Engineer: The target is the sporulation protein YabP from an unclassified Clostridium, possibly just one domain of it, and the binder is a nanobody.

Target sequence: MVEERKQNNINVMQNVVLENREKLNVTGINDILSFDDQVVILSTDLGMLTIKGSELKINKLNIDESEVKIEGNISNIGYSQDTEEKKGENIFSKIFR

Starting nanobody: QVQLQESGGGLEQPGGSLRLSCATSGVIIGNAFVGWYRQAPGKQRELVATFGRDGSINYADFVEGRFTISRDNAKNTVYLQMNGLRPEDTAVYYCHALAKPPGSSDYYEYWGQGTQVTVSS

Backbone model:
């Protein structure tokens, strides 16, 4: 996996492009950690990225291109620190409150 | 053509058990995000249990060891074993996947139509 991303340690640049708070394109992701129609959580090298809203849909996910396209009504986009130390607490429950 | 078909719902008594099945076609579930969500009347849909692409499993806090997700990749089927059922588990349970159709490098999101689980005294 790491070697397959081996274009000389140059990873895909992380871009977060939001159009009209309805269409979100994120590059530079590692994977989706969780998602539903209200919350999408992305793993990235720059931290865990949480997208909140309503009617959220994964339009397309391409792991090889490190890119996800999300559509819906987007209300919040935020980074958080790595929460690996809190694995005893379900990550989904923290998102759903 | 992708389809997710849930089965196994029904009426059960408190403390009882049910096993839900989700038969999938038109996708490969072995390296997909696949799992179960539920929606009770008047409530928002919530995650119950999911597989990640690496086969890791995540459960919602309210499951607390009562439910077990499993899958049979050869049959393209995902299961939810539900034990210790409570009235608050009453909901429509949906199969959900983020998976690749054949010939695609992209993952797409798919939902089943749901199966009703009712727990009464």
């Amino acid at each position: 996996m790491v070697e397959e991303r081996k274009q000389n340690n140059i990873n895909v640049m992380q871009n977060v492009v939001l159009e009209n708070r309805e269409k979100l394109n994120v590059t530079g992701i590692n994977d989706i950690l969780s998602f539903d129609d209200q919350v999408v959580i992305l793993s990235t090298d720059l931290g865990m990225l949480t997208i909140k809203g309503s009617e959220l849909k994964i339009n397309k996910l391409n792991i090889d291109e490190s890119e996800v396209k999300i559509e819906g009504n987007i209300s919040n986009i935020g980074y958080s620190q790595d929460t690996e130390e809190k694995k005893g607490e379900n990550i989904f429950s923290k998102i759903f409150r | 053509q992708v389809q997710l078909q849930e089965s196994g719902g029904g009426l059960e008594q408190p403390g009882g058990s049910l096993r839900l099945s989700c038969a999938t076609s038109g996708v490969i579930i072995g390296n997909a995000f696949v799992g179960w969500y539920r929606q009770a009347p008047g409530k928002q849909r919530e995650l119950v249990a999911t597989f990640g692409r690496d086969g890791s499993i995540n459960y919602a806090d309210f499951v607390e060891g009562r439910f077990t997700i499993s899958r049979d990749n050869a049959k393209n089927t995902v299961y939810l074993q539900m034990n210790g059922l409570r009235p608050e588990d009453t909901a429509v349970y949906y199969c959900h996947a983020l998976a690749k159709p054949p010939g695609s490098s992209d993952y797409y999101e798919y939902w089943g139509q749901g199966t009703q689980v009712t727990v009464s005294s």

Where is the site?

Analyst: It centers on the target's strand residues D31 to D36 and K57 to N62, with I63 just beyond. Numbering runs sequentially along each chain, not by an antibody scheme. All structures and binding outcomes here are computational estimates, and none has been measured.

Engineer: The first step is Y107P in the binder's CDR3. The tyrosine lies against the target's L61 and I63 and makes a backbone-to-backbone hydrogen bond with L61. What happens?

Analyst: It is predicted to impair binding severely, and no reliable pose emerges. Proline lacks an amide hydrogen and restricts the backbone, so it probably disrupts the pairing with L61, besides removing the aromatic ring.

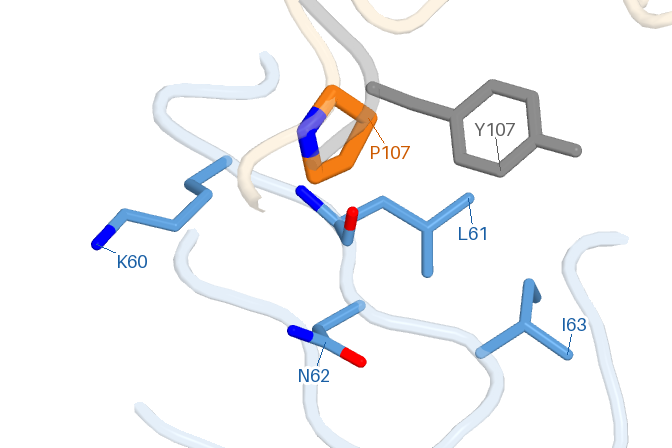
Y107P overlaid on the parent's pose near target K60 to I63, with the old side chain gray, the new one orange and target residues blue. Dashes in these pictures mark polar contacts in a single prediction; the discussion ignores those that don't recur across predictions.

Engineer: What about G52S in CDR2, where the glycine has no stable contact with the target?

Analyst: That scores above the start and becomes the parent sequence. The serine only grazes the target's L33, and the binder's E109 loses its packing on target F35, so the contacts don't explain the gain.

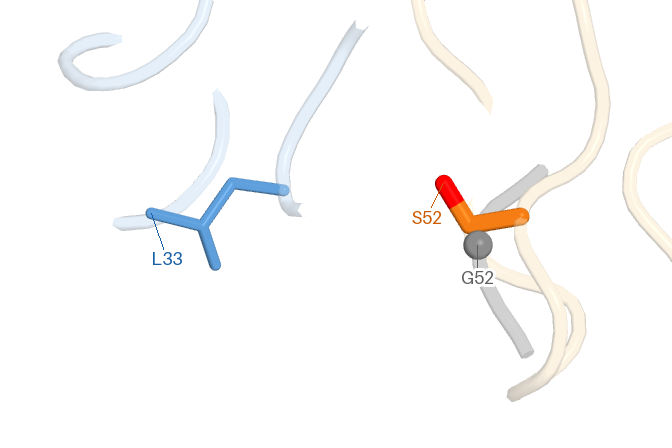
G52S beside target L33.

Engineer: E109D shortens a CDR3 glutamate that hydrogen-bonds to the backbone of target I58. How does it fare?

Analyst: Predicted affinity is far lower, with no dependable pose. The charge is unchanged, which suggests that reach matters: aspartate may fall short of that backbone.

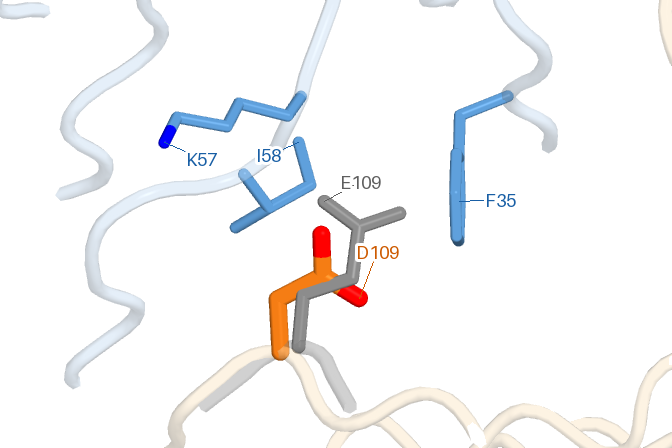
E109D with target F35, K57 and I58.

Engineer: Next door, the binder's Y108 rests against target K60. What does Y108H do?

Analyst: It scores far below the parent, and the model cannot place the binder with confidence. Tyrosine's ring may cover the lysine's long aliphatic stem better than the smaller, more polar histidine does.

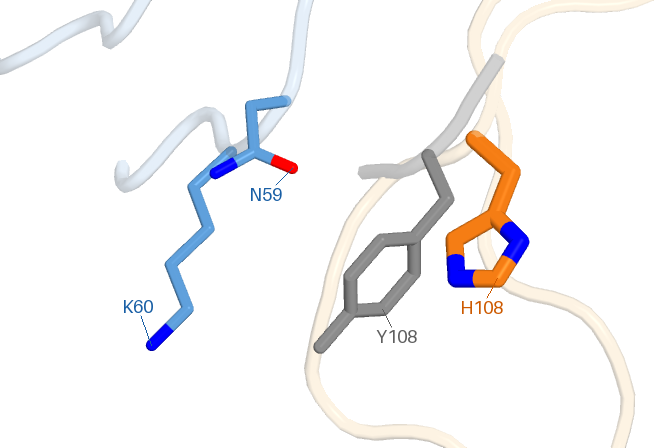
Y108H with target N59 and K60.

Engineer: Take Y59V+Y107H+Y108T. The binder's Y59, in CDR2, has no lasting contact, while Y107 engages target L61 and I63 and Y108 meets K60.

Analyst: The combination is predicted to bind more weakly, though it keeps a pose. H107 retains the tyrosine's contacts and adds a hydrogen bond to the L61 backbone. T108 gives up K60 and only brushes target N59, V59 skims target N90 and S93, and contacts shift along target I32 to F35. Losing the K60 packing may be the cost, but no single substitution can be blamed.

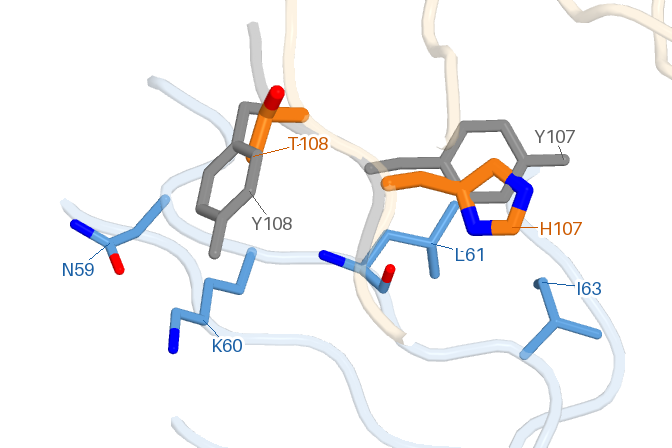
Y107H+Y108T with target N59, K60, L61 and I63.

Engineer: And Y108W, which puts a larger ring where the tyrosine meets target K60?

Analyst: Binding is predicted to be much weaker, and no trustworthy pose remains. Aromatic character alone seems insufficient, so tyrosine's particular shape may matter. The contacts don't tell us why the threonine combination keeps a pose when tryptophan and histidine here do not.

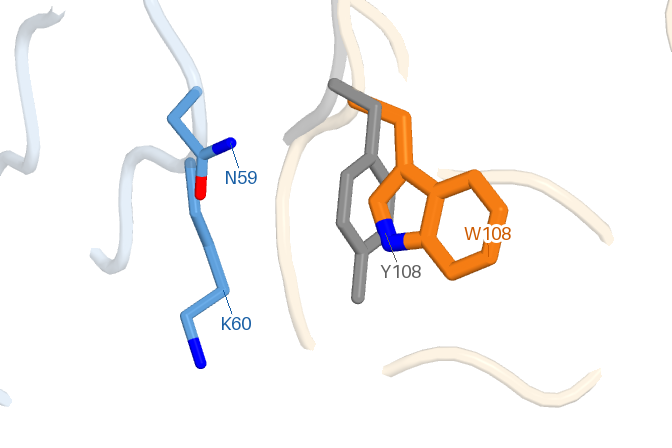
Y108W overlaid on the parent's pose near target N59 and K60.

Engineer: Now Y59D+D106P+Y108F. The binder's Y59 makes no regular contact, D106 in CDR3 packs against target K60 and hydrogen-bonds to N62, and Y108 also touches K60.

Analyst: This set scores far below the parent, without a credible pose. Proline removes the carboxylate that meets N62 and stiffens the loop, a plausible cause, but the effects of the other two substitutions can't be separated from it.

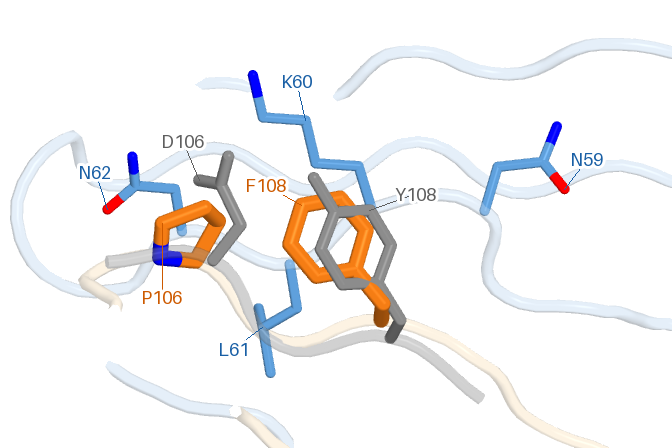
D106P+Y108F with target N59 to N62.

Engineer: In CDR1, the binder's F33 sits against target I32 and F35. What comes of F33M?

Analyst: Predicted affinity is lower. Methionine keeps target F35 but trades I32 for L33, while the binder's Y37 and E109 both gain packing on F35. A flexible chain probably fills this hydrophobic patch less well than a flat, rigid ring.

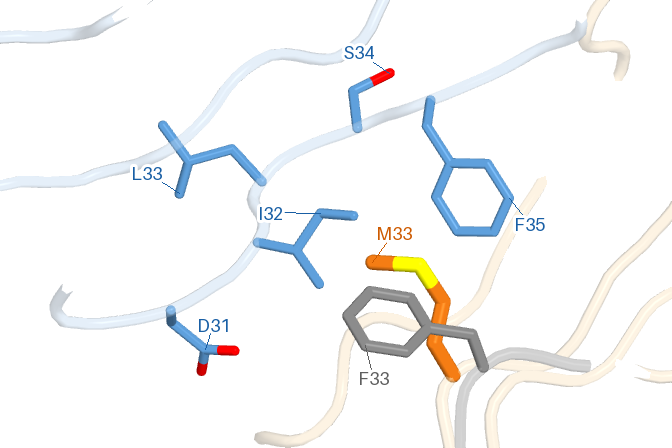
F33M with target D31 to F35.

Engineer: D106E lengthens the acid that touches target K60 and hydrogen-bonds to N62. Does that change anything?

Analyst: It is predicted to impair binding heavily, leaving the binder's placement uncertain. The extra methylene may push the carboxylate out of position for N62. As at binder position 109, keeping the charge is not enough.

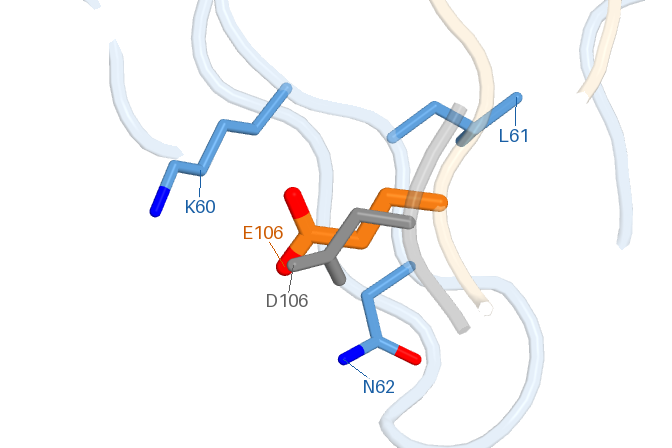
D106E with target K60, L61 and N62.

Engineer: Consider N31G+A32G+N58E, two substitutions in CDR1 and one in CDR2. None of the old residues holds a steady contact in the parent.

Analyst: Together they are predicted to improve binding, and this is the new parent sequence. The glycines stay off the target, and E58 lightly touches target L33, S34, F92 and F96. The binder's F33 gains packing on target L33 and S34, and its R53 on target D31. A more flexible CDR1 might let those neighbors settle, but the credit belongs to the group.

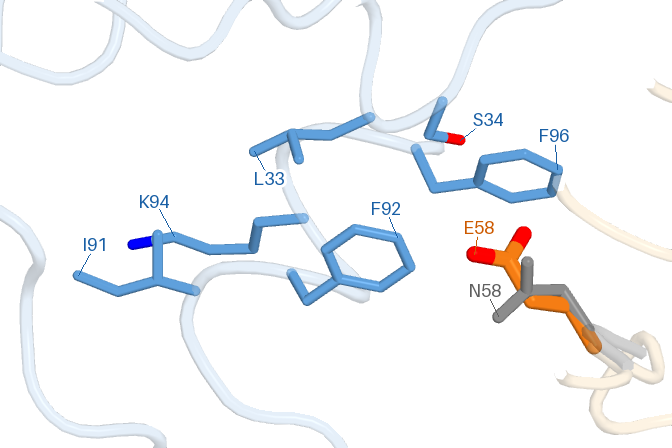
N58E with target L33, S34, I91, F92, K94 and F96.

Engineer: What about S52K, replacing the serine that just grazes target L33?

Analyst: It is predicted to bind more tightly, so it is carried forward. Lysine also only grazes L33, while the binder's F33 loses its packing on that residue and its Q44 loses a hydrogen bond to target Q38. Nothing in those contacts accounts for the improvement.

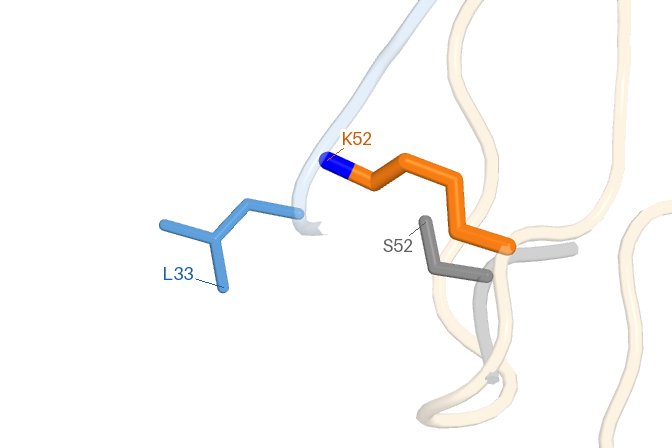
S52K beside target L33.

Engineer: In this parent, the binder's E58 hydrogen-bonds to target S34. How does E58Q do?

Analyst: It scores below the parent. Glutamine keeps the bond to S34, but a salt bridge between the binder's framework R45 and target D37 disappears. A charged carboxylate may be the better partner for the serine hydroxyl, or the binder may shift a little.

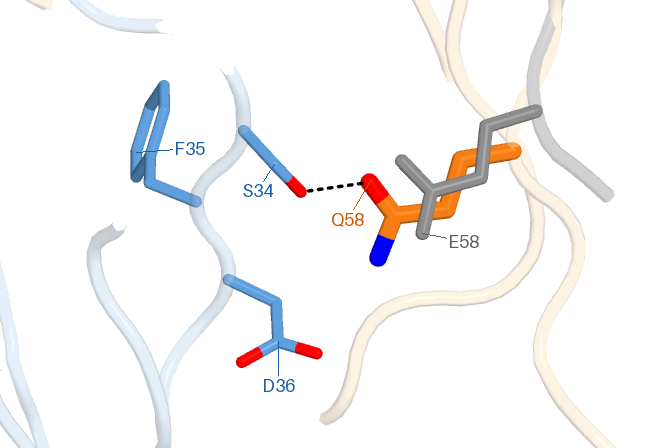
E58Q with target S34, F35 and D36.

Engineer: R53E reverses a charge in CDR2. The arginine forms a salt bridge with target D31 and lies against both D31 and I63.

Analyst: Predicted affinity is drastically lower, and no convincing pose is found. Glutamate cannot make that salt bridge and would probably repel D31.

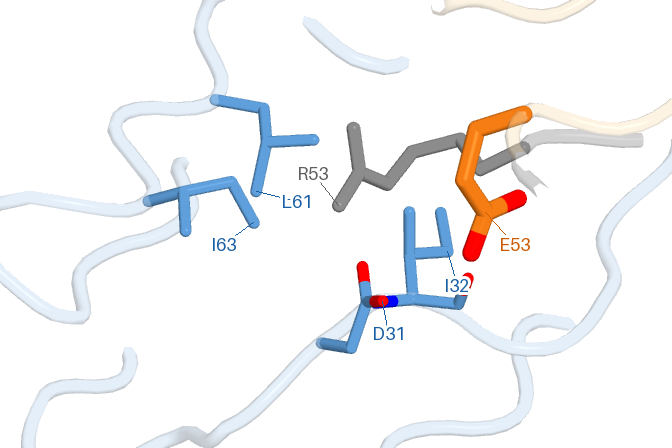
R53E overlaid on the parent's pose near target D31, I32, L61 and I63.

Engineer: F33Y adds a hydroxyl to the binder ring that now contacts target I32, S34 and F35. What is the prediction?

Analyst: Much weaker binding is expected. The tyrosine hydrogen-bonds to target D31 and the I32 backbone, and the binder's K52 gains a bond to the target's L33 backbone. Yet the ring leaves S34, and in CDR3, S105 loses its bond to target N62 and E109 its packing on F35. Accommodating the hydroxyl may displace the binder, so new hydrogen bonds need not mean a better interface.

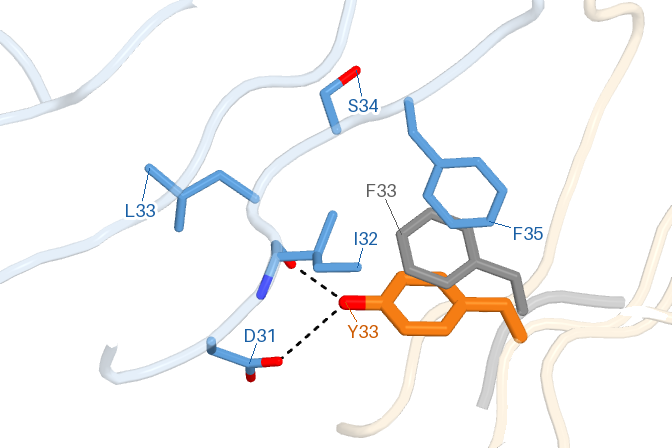
F33Y with target D31 to F35.

Engineer: D106G+Y107D+Y108K rewrites the CDR3 stretch that runs along target K60 to I63, including the backbone pairing with L61.

Analyst: It scores far below the parent, and the pose becomes unreliable. The substitutions remove the side chain bonded to N62, put an acid by hydrophobic L61 and I63, and set a lysine beside K60. Any of these could contribute.

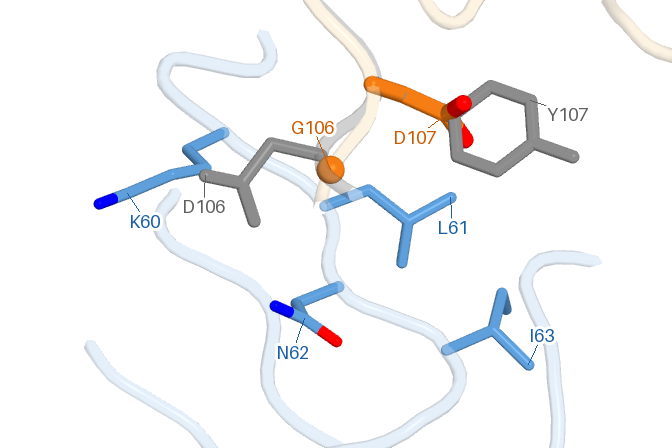
Y107D+D106G overlaid on the parent's pose near target K60 to I63.

Engineer: The binder's L98, in CDR3, nestles against target I32, F35 and I58. What happens with its isomer, L98I?

Analyst: That is predicted to impair binding sharply. Isoleucine keeps F35 and I58 but loses I32, and the binder's S105 loses its bond to target N62. Branching closer to the backbone probably changes both the side chain's reach and how the loop sits.

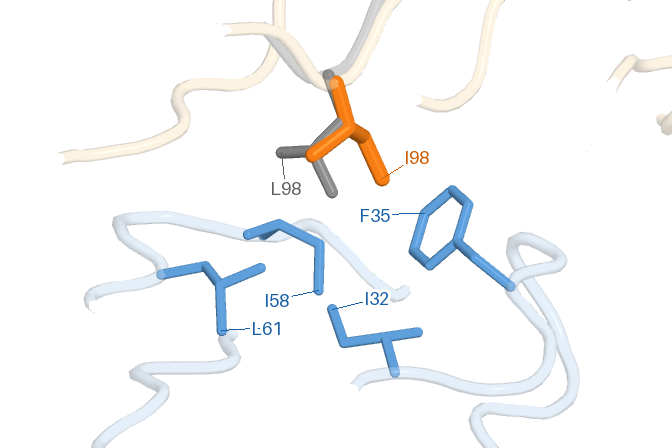
L98I with target I32, F35, I58 and L61.

Engineer: And R53S, a small neutral residue for the arginine that pairs with target D31 and touches I63?

Analyst: Predicted affinity is far lower, with no well-defined pose. Serine brings no repelling charge, so the glutamate result probably reflects more than repulsion. Arginine's salt bridge and long reach seem to matter in themselves.

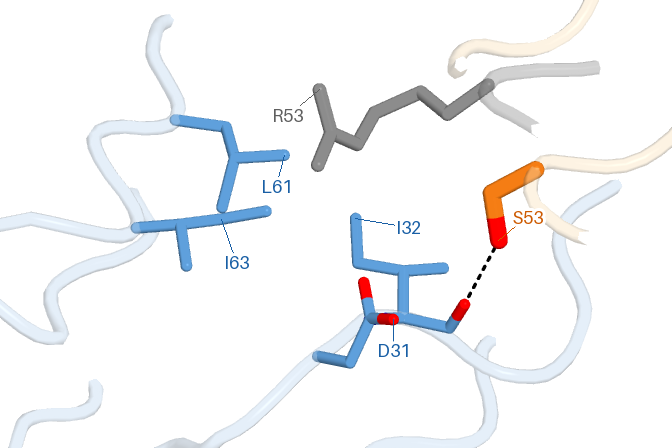
R53S with target D31, I32, L61 and I63.

Engineer: Which design is best overall?

Analyst: The one carrying N31G+A32G+G52K+N58E relative to the start. It is predicted to bind much more tightly than the starting nanobody, with a confidently modelled interface.

Final sequence: QVQLQESGGGLEQPGGSLRLSCATSGVIIGGGFVGWYRQAPGKQRELVATFKRDGSIEYADFVEGRFTISRDNAKNTVYLQMNGLRPEDTAVYYCHALAKPPGSSDYYEYWGQGTQVTVSS

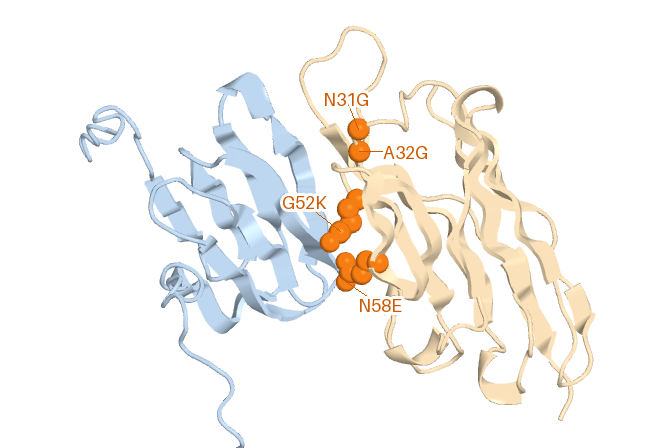
The final complex, with the target pale blue, the binder pale orange and side chains that differ from the start as orange spheres.

Engineer: So what does this target want from a binder?

Analyst: The predictions favor a closely fitted hydrophobic center: phenylalanine at binder position 33 and leucine at 98, covering the target's I32, F35 and I58. Along the target's I58 to I63, they favor CDR3 as it starts out, with D106 bonded to N62, Y107 paired with the L61 backbone, Y108 against K60 and the longer E109 reaching the I58 backbone. In CDR2, they favor R53 opposite target D31 and glutamate over glutamine at 58, facing target S34.

The predicted gains come from positions with little or no contact in their parents: lysine at binder position 52, and glycines at 31 and 32 together with E58. The predictions argue against proline in the CDR3 contact stretch, losing the arginine at 53, and even conservative swaps in the core, where an added hydroxyl, a moved branch or one methylene more or less is enough to lower predicted affinity greatly.